# Side-chain requirements of a minibinder against a glyoxalase superfamily protein

The starting design was a 94-residue minibinder whose β-sheet lay against strands and loops of its target, a Glyoxalase/Bleomycin resistance/Dioxygenase superfamily protein. All structures and effects on binding described here came from computational prediction, not from experiment.

Target sequence: MTAMNKISISSTFLPHTDPDASLAFYRDALGFEIRNDVGRGTMRWITVGPAGQPDVSIVLYPPAVDPGVTDDERRTIAEMMAKGTYATIVLSSPDVDAAFASVEATGADVVQEPVDQPYGIRDCAFRDPAGNTVRINQQP

Starting binder sequence: MKRLQIMVNILRQEDDDGEEEEFLFVVIWDLNTGEIKVFYAPKDEEKKKELLDEVKEYFDEELDKDDPAVEELLEQIKEALEKNEKSLLYLRIR

In silico complex, binder last:
Amino acid sequence: MTAMNKISISSTFLPHTDPDASLAFYRDALGFEIRNDVGRGTMRWITVGPAGQPDVSIVLYPPAVDPGVTDDERRTIAEMMAKGTYATIVLSSPDVDAAFASVEATGADVVQEPVDQPYGIRDCAFRDPAGNTVRINQQP
Amino acid sequence: MKRLQIMVNILRQEDDDGEEEEFLFVVIWDLNTGEIKVFYAPKDEEKKKELLDEVKEYFDEELDKDDPAVEELLEQIKEALEKNEKSLLYLRIR
């Protein structure tokens, strides 16, 4: 209120390709709640987020949808998404091993099983249905 | 102050009968609240008119329709829908 420069994260956008598959990953595998779901077919914006962070959201959106995106740019974005180099989100869990087991049990695409990194962080990673990298860190 | 981003877009979608046809979309992003609204219809002339009416109704509820900027925005949306053209539009009013 009185701190003029306070900034917080409100939302971030991650692309989908199959919106139903992406919704299932974030709702069923990650346990996030659905906060909004508007549109039709692939022109669909789905807002999700963990119940404990009501002010922070992920918006799953149609990639390359802005009318100013050229056909070449659209093609490049699709290629980067398919190979997992387009978008990444980093999440955290109080128990990364339990989170990994739960997410893996849903059939999610595993990028990295939980490991202790040399710099003292234990983490794992998945690929969501659109090719986004979803990394989960052990909370300190 | 009210700030909106409006996108008019056209994509092929499966209709209610399972056949593919082009749909027009009017996507309204409230840049102040983050809220997104999506209006859509198949590329049929009667359905396009209904789509425009829905957008006008949303603007009547959310904006001062007597503001010339709102009138101009609605005309730009109407033109894009009539011509089946993609468009990215912005509205900024007090």
């Amino acid at each position: 209120m009185t701190a003029m420069n306070k900034i917080s994260i409100s939302s971030t956008f991650l692309p989908h390709t199959d919106p139903d598959a992406s919704l299932a990953f974030y709702r069923d595998a990650l346990g996030f709640e659905i906060r909004n779901d508007v549109g039709r077919g692939t022109m669909r914006w789905i807002t999700v987020g963990p119940a404990g962070q009501p002010d922070v959201s992920i918006v799953l959106y149609p990639p390359a949808v802005d009318p100013g995106v050229t056909d070449d740019e659209r093609r490049t974005i699709a290629e980067m998404m398919a190979k997992g180099t387009y978008a990444t989100i980093v999440l955290s869990s109080p128990d990364v091993d339990a989170a990994f087991a739960s997410v893996e049990a849903t059939g999610a695409d595993v990028v990295q099983e939980p490991v202790d990194q040399p710099y003292g962080i234990r983490d794992c990673a998945f690929r969501d249905p659109a090719g986004n990298t979803v990394r989960i860190n052990q909370q300190p | 102050m009210k700030r909106l981003q409006i996108m008019v877009n056209i994509l092929r979608q499966e209709d209610d009968d399972g056949e593919e046809e082009e749909f027009l979309f009017v996507v309204i992003w409230d840049l102040n609240t983050g809220e997104i609204k999506v209006f859509y219809a198949p590329k049929d002339e009667e359905k396009k008119k209904e789509l425009l009416d829905e957008v006008k109704e949303y603007f009547d509820e959310e904006l001062d329709k007597d503001d010339p900027a709102v009138e101009e925005l609605l005309e730009q949306i109407k033109e894009a829908l009539e011509k089946n053209e993609k468009s990215l539009l912005y509205l900024r009013i007090r």

Binder residues Met7, Val27, Ile36 and Val38 gathered around target Trp45, while Asn9, Leu11 and Phe25 met target Met43. The binder's Phe23, Phe25 and Tyr40 flanked target Arg40, and its Met7, Lys86 and Leu88 reached target Pro67. Each variant was made from, and compared with, the best design so far, termed the baseline. Residues belong to the binder unless marked as the target's.

## The sheet face and its margins

The first variant combined Asn9Met, Val38Asn and Tyr40Gln. Asn9 had hydrogen-bonded to the backbone of target Val65, Val38 had touched target Val38, Gly39 and Trp45, and Tyr40 had covered target Gly39 and Arg40. Predicted binding was greatly reduced, and no reliable arrangement emerged. Polar groups may have suited this surface poorly, although no replacement was isolated.

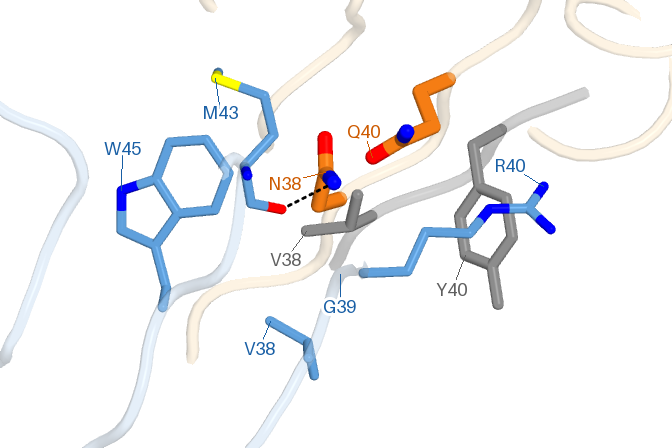
Val38Asn and Tyr40Gln near target Val38, Gly39, Arg40 and Trp45, with old side chains gray, new ones orange and target residues blue. Throughout, dashed lines are the polar contacts of just the one model drawn; a bond that most other predictions lack is treated as absent in the text.

Gln5Lys, on the first strand, and Glu57Lys, in the first helix, replaced residues without persistent target contacts. The variant ranked higher and became the baseline. Lys5 formed a salt bridge with target Asp66, a plausible source of the gain, whereas Lys57 remained unengaged.

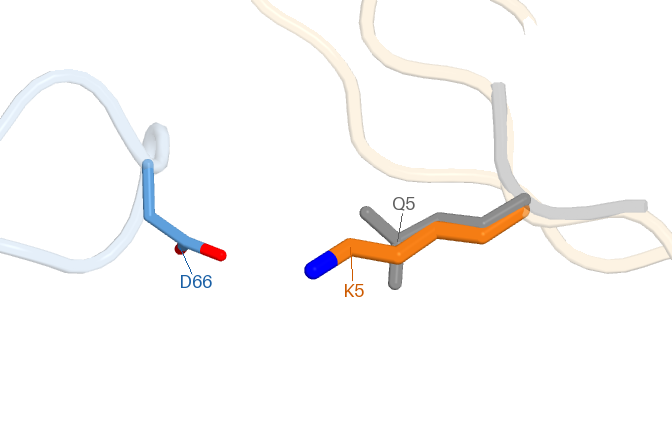
Gln5Lys beside target Asp66.

Lys5Gln reversed one of those changes, alongside Leu11Ile at target Met43 and Phe23Tyr at target Arg40. Predicted binding was essentially unchanged, so the baseline stood. Ile11 kept its contact, and Tyr23 added a hydrogen bond to target Arg40. The lost salt bridge was presumably either minor or compensated.

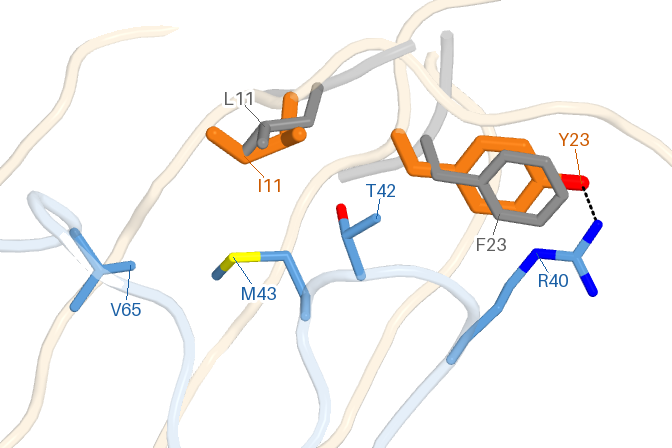
Leu11Ile and Phe23Tyr near target Arg40 and Met43.

Met7Tyr, Glu14Asp and Phe25Gln came next. Met7 had contacted target Trp45, Val65 and Pro67, the Glu14 backbone had bonded to target Arg40, and Phe25 had rested on target Met43. The variant ranked far lower and could not be placed with confidence. Crowding at position 7 or loss of the ring at 25 may have been responsible.

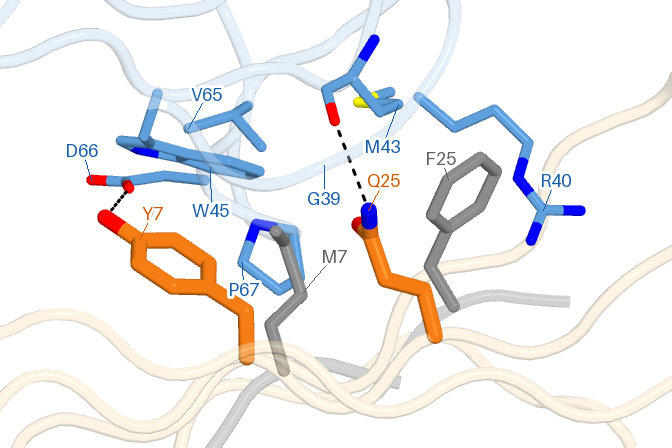
Met7Tyr and Phe25Gln among target Met43, Trp45, Val65 and Pro67.

Leu11Arg and Trp29His altered residues touching target Met43 and Phe13, respectively, and Arg12Glu altered one with no regular partner. Together they were predicted to improve binding and were carried forward. Arg11 and His29 kept those contacts, and the Ile36 backbone gained a hydrogen bond to target Asn36. The contacts did not readily explain the gain, since Arg11 also approached the like-charged target Arg74.

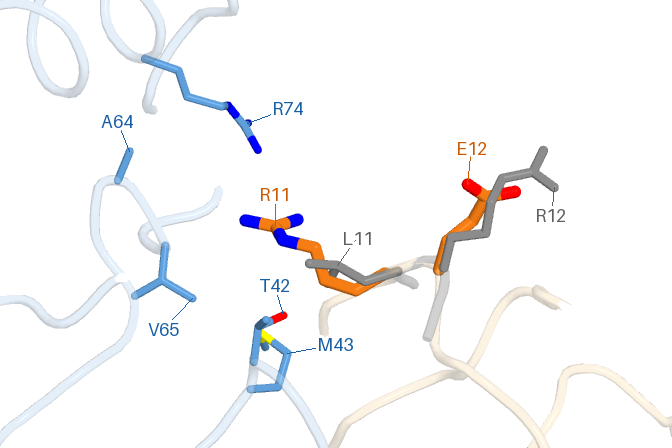
Leu11Arg and Arg12Glu near target Met43 and Arg74.

Asp15Tyr, Phe23Trp and Val27Met enlarged residues that had, in turn, grazed target Arg40, leaned on it, and met target Trp45. They were predicted to be tolerated but were not retained. Each kept its contact, while nearby hydrogen bonds to target Arg40 and Thr42 disappeared; extra bulk apparently offered no net benefit.

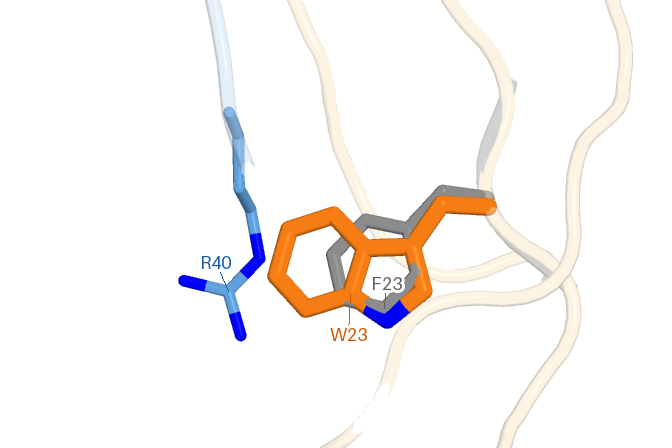
Phe23Trp beside target Arg40.

Arg11Asn, Gln13Arg and Ile36Leu followed. Arg11 had touched target Met43, Gln13 had hydrogen-bonded to target Thr42, and Ile36 had spanned target Phe13 and Trp45. Predicted binding was reduced. Asn11 held its contact, but Arg13 lost the hydrogen bond and Leu36 no longer reached target Phe13, either of which could have contributed.

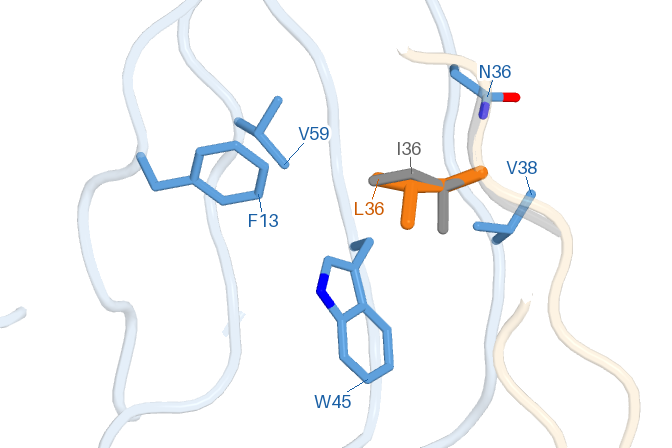
Ile36Leu among target Phe13, Asn36, Trp45 and Val59.

## The loops around target Met43 and Pro67

Asn9Leu replaced a residue touching target Met43 and bonding to the target Val65 backbone. It came with Lys37Thr, at a position without lasting contacts, and Ser87Ala, at the fringe of target Pro67. The set was predicted to be advantageous and became the baseline. Leu9 nestled against target Met43, Val65 and Pro67, suggesting that nonpolar packing outweighed the lost hydrogen bond. A new hydrogen bond from Lys86 to the target Pro67 backbone may also have helped.

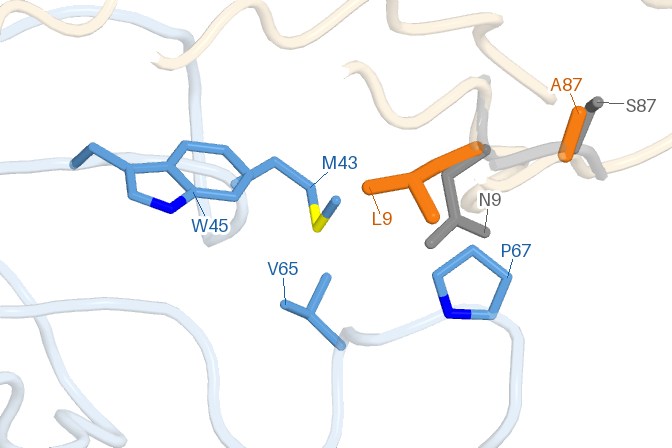
Asn9Leu and Ser87Ala near target Met43, Val65 and Pro67.

Leu9Phe enlarged that leucine, while Glu14Trp altered the backbone partner of target Arg40 and Phe25Glu replaced a ring lying on target Arg40 and Met43. The combination was predicted to impair binding severely and yielded no dependable complex. An oversized ring or a charge within a nonpolar patch were possible causes.

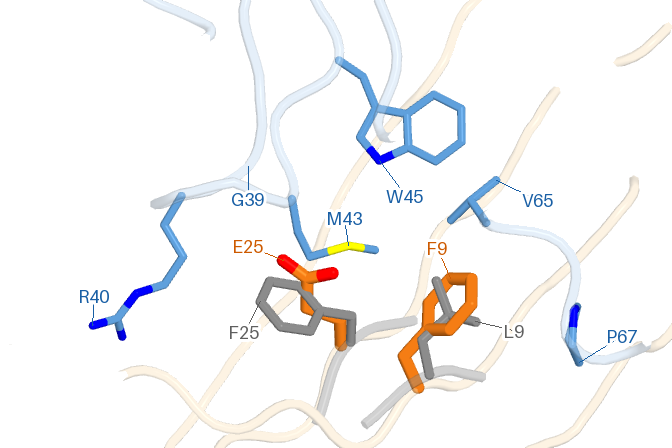
Leu9Phe and Phe25Glu among target Arg40, Met43, Val65 and Pro67.

Arg11Glu reversed the charge beside target Met43 and Arg74, accompanied by Asn32Asp and Asp66Asn in binder loops without stable contacts. The variant ranked about level and was set aside. Glu11 formed a salt bridge with target Arg74, whose value may have been offset by the cost of displacing water.

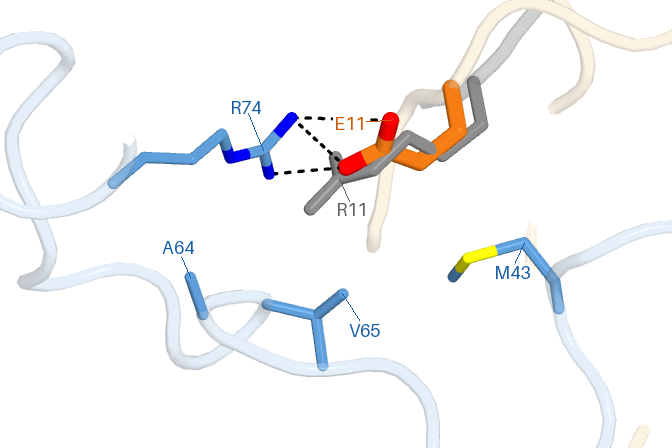
Arg11Glu near target Met43 and Arg74.

Lys86Glu changed the residue bonded to the target Pro67 backbone, and Arg94Asn changed the unengaged terminus. Predicted binding was about the same, leaving the baseline in place. Glu86 still touched the proline without the hydrogen bond, which therefore seemed dispensable.

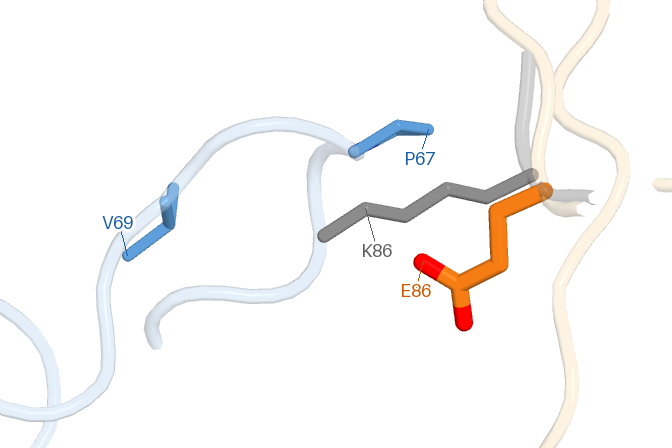
Lys86Glu beside target Pro67 and Val69.

Arg11Lys, at target Met43, was combined with Glu14Trp and Tyr40Gln, where the old residues had engaged target Arg40 through backbone and ring, respectively. These were expected to hurt binding greatly, and the model found no convincing placement. The latter two replacements had each appeared in another steep decline, casting suspicion on both without separating them.

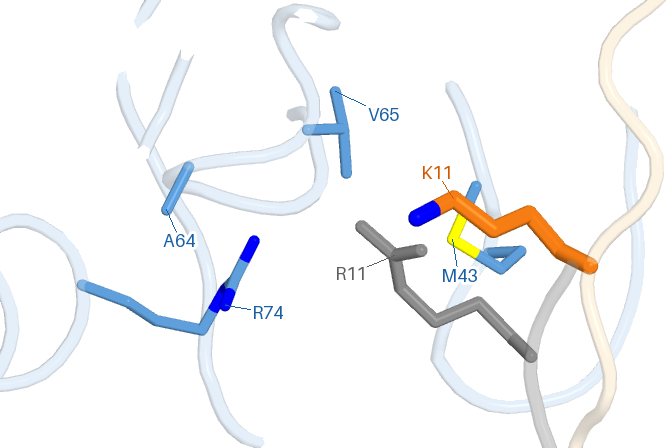
Arg11Lys near target Met43, Val65 and Arg74.

## The target Trp45 surface and adjoining loops

Arg11Gly, Glu14Gln and Val38Ile altered contacts with target Met43, with target Arg40, and with target Val38, Gly39 and Trp45, respectively. The variant ranked far lower. Gln14 and Ile38 kept their partners, but Gly11 scarcely reached the methionine and Gln13 lost its bonds to target Thr42. Glycine may have loosened the strand, or isoleucine may have fitted poorly.

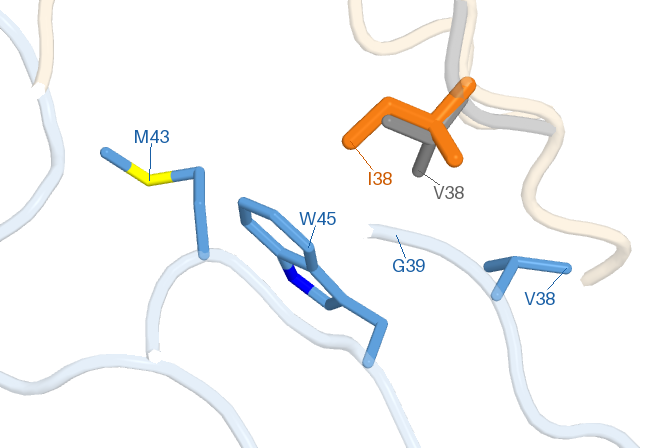
Binder Val38Ile against target Val38, Gly39 and Trp45.

Lys5Tyr replaced the salt-bridge partner of target Asp66, while Leu9Ile and Leu88Ala changed residues touching target Pro67. They were predicted to be tolerated, and the baseline was kept. Tyr5 hydrogen-bonded to the aspartate, Ile9 retained target Met43 and Val65 but not the proline, and Ala88 still reached it. This margin appeared adaptable.

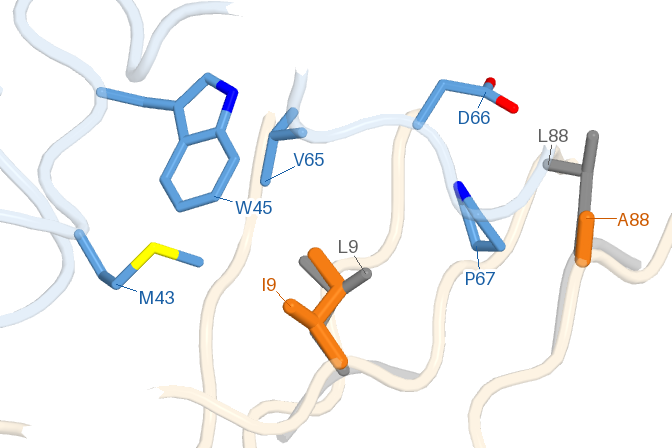
Leu9Ile and Leu88Ala near target Met43, Val65 and Pro67.

Gln13Asp and Phe23Glu put acids where glutamine had bonded to target Thr42 and phenylalanine had lain against target Arg40. The pair was predicted to impair binding. Glu23 gained a salt bridge with the arginine, but Asp13 lost the threonine bonds. Charge pairing apparently could not make up for losing those bonds and the ring.

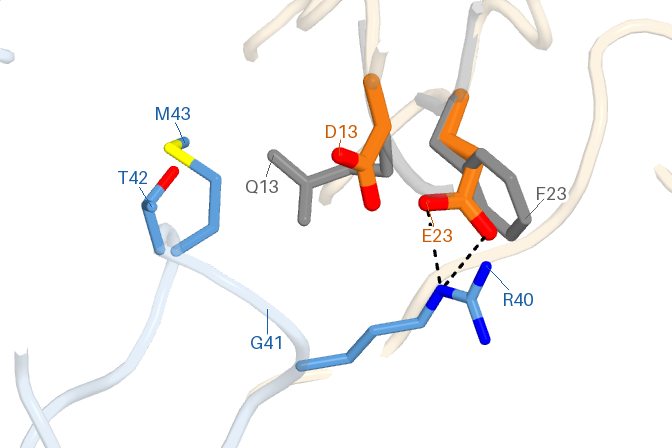
Gln13Asp and Phe23Glu beside target Arg40 and Thr42.

Met7Gln changed a residue resting on target Val65 and Pro67, and Gln13Glu again changed the partner of target Thr42. Predicted binding was little altered, and neither was adopted. Gln7 hydrogen-bonded to target Asp66, which lost its bridge to Lys5. Glu13 preserved the threonine bonds, suggesting that reach mattered more than neutrality there.

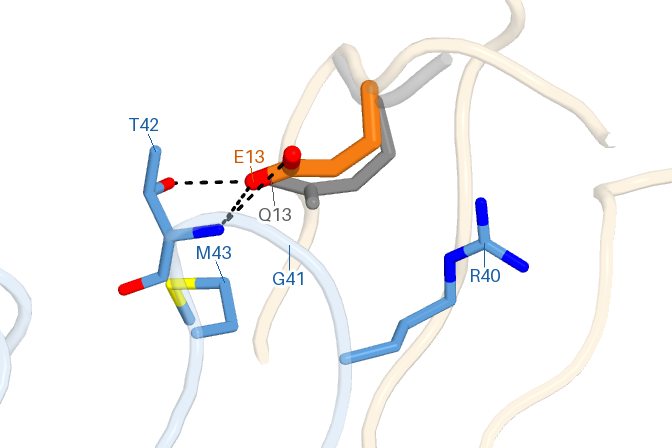
Gln13Glu beside target Gly41 and Thr42.

Gln13Ser shortened the same residue, while Val38Leu enlarged the one seated on target Val38, Gly39 and Trp45. Predicted binding was sharply reduced. Ser13 bonded to target Arg40 instead of Thr42, and Leu38 kept the valine's partners. Lost reach, added bulk or both could have accounted for the decline.

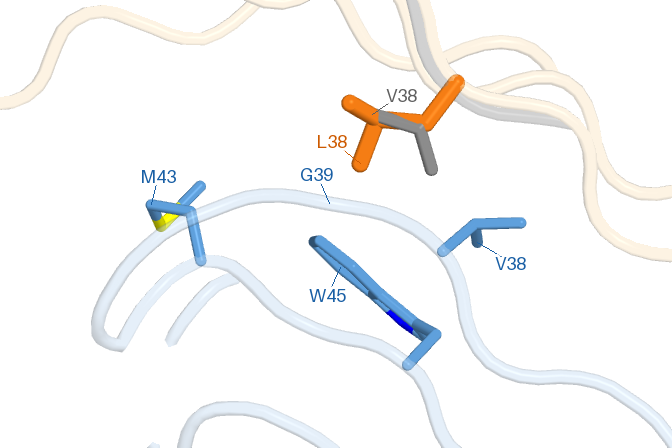
Binder Val38Leu against target Val38, Gly39 and Trp45.

Val38Met, at that same site, was paired with His29Trp, which restored the original residue against target Phe13. The pair was predicted to be highly damaging. Trp29 kept its contact, but Met38 lost target Val38, and Met7 and Leu9 lost target Val65. Because earlier baselines had accommodated Trp29, the longer methionine was the likelier cause.

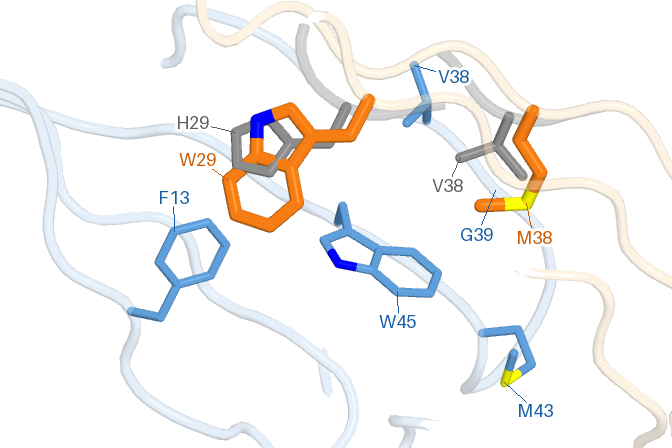
Binder Val38Met and His29Trp near target Phe13, Val38 and Trp45.

Gln13Asn, Phe23Asp and Val38Ser shortened residues facing target Thr42, Arg40 and the Trp45 surface, respectively. The variant ranked far lower. Asp23 formed a salt bridge with the arginine, but Asn13 lost the threonine bonds and Ser38 lost target Gly39 and Trp45. The new ion pair again seemed a poor exchange for close fit.

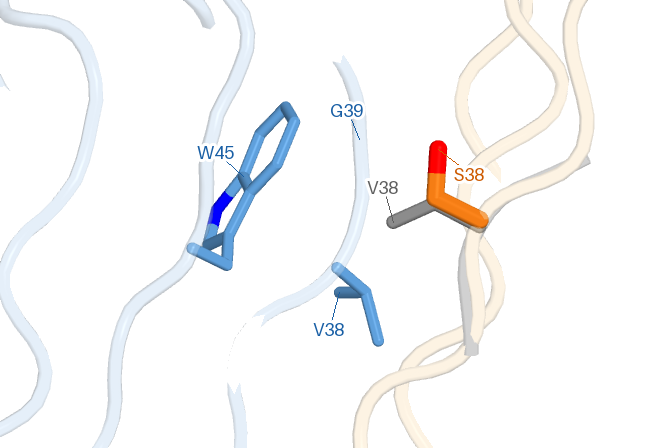
Binder Val38Ser against target Val38, Gly39 and Trp45.

## The interface as a whole

The best design carried Gln5Lys, Asn9Leu, Leu11Arg, Arg12Glu, Trp29His, Lys37Thr, Glu57Lys and Ser87Ala. It ranked far higher than the starting design, and its interface was predicted with confidence.

Final binder sequence: MKRLKIMVLIREQEDDDGEEEEFLFVVIHDLNTGEITVFYAPKDEEKKKELLDEVKKYFDEELDKDDPAVEELLEQIKEALEKNEKALLYLRIR

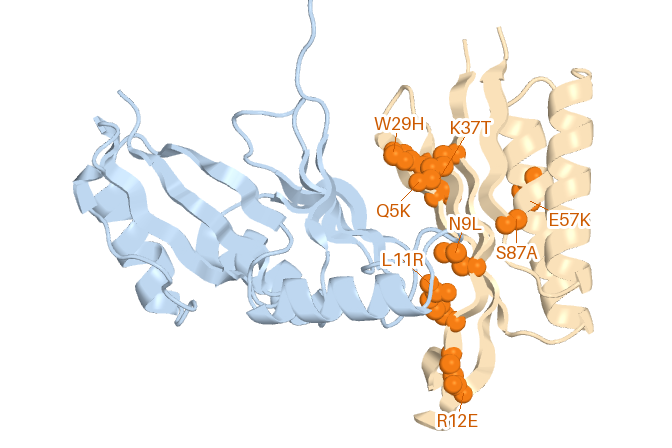
The final complex, with the target pale blue, the binder pale orange and side chains that differ from the start as orange spheres.

Because replacements always came in groups, preferences at single positions remained inferences. The predictions favored a closely fitted nonpolar center: valine at 38 over target Gly39 and Trp45, isoleucine at 36 against target Phe13 and Trp45, and leucine or isoleucine at 9 against target Met43 and Val65. Around it, they favored aromatic rings at 23, 25 and 40 along the target Arg40 loop, and glutamine or glutamate at 13 to reach target Thr42. Positions 5, 11, 86 and 88 accepted more varied side chains.

Every variant that replaced binder Val38, Glu14, Phe25 or Tyr40 ranked far lower, although the backbone contact of Glu14 did not explain its apparent sensitivity. The predictions also argued against shortening residue 13, placing large rings at 7 or 9, introducing glycine at 11, and trading aromatic packing for a salt bridge to target Arg40.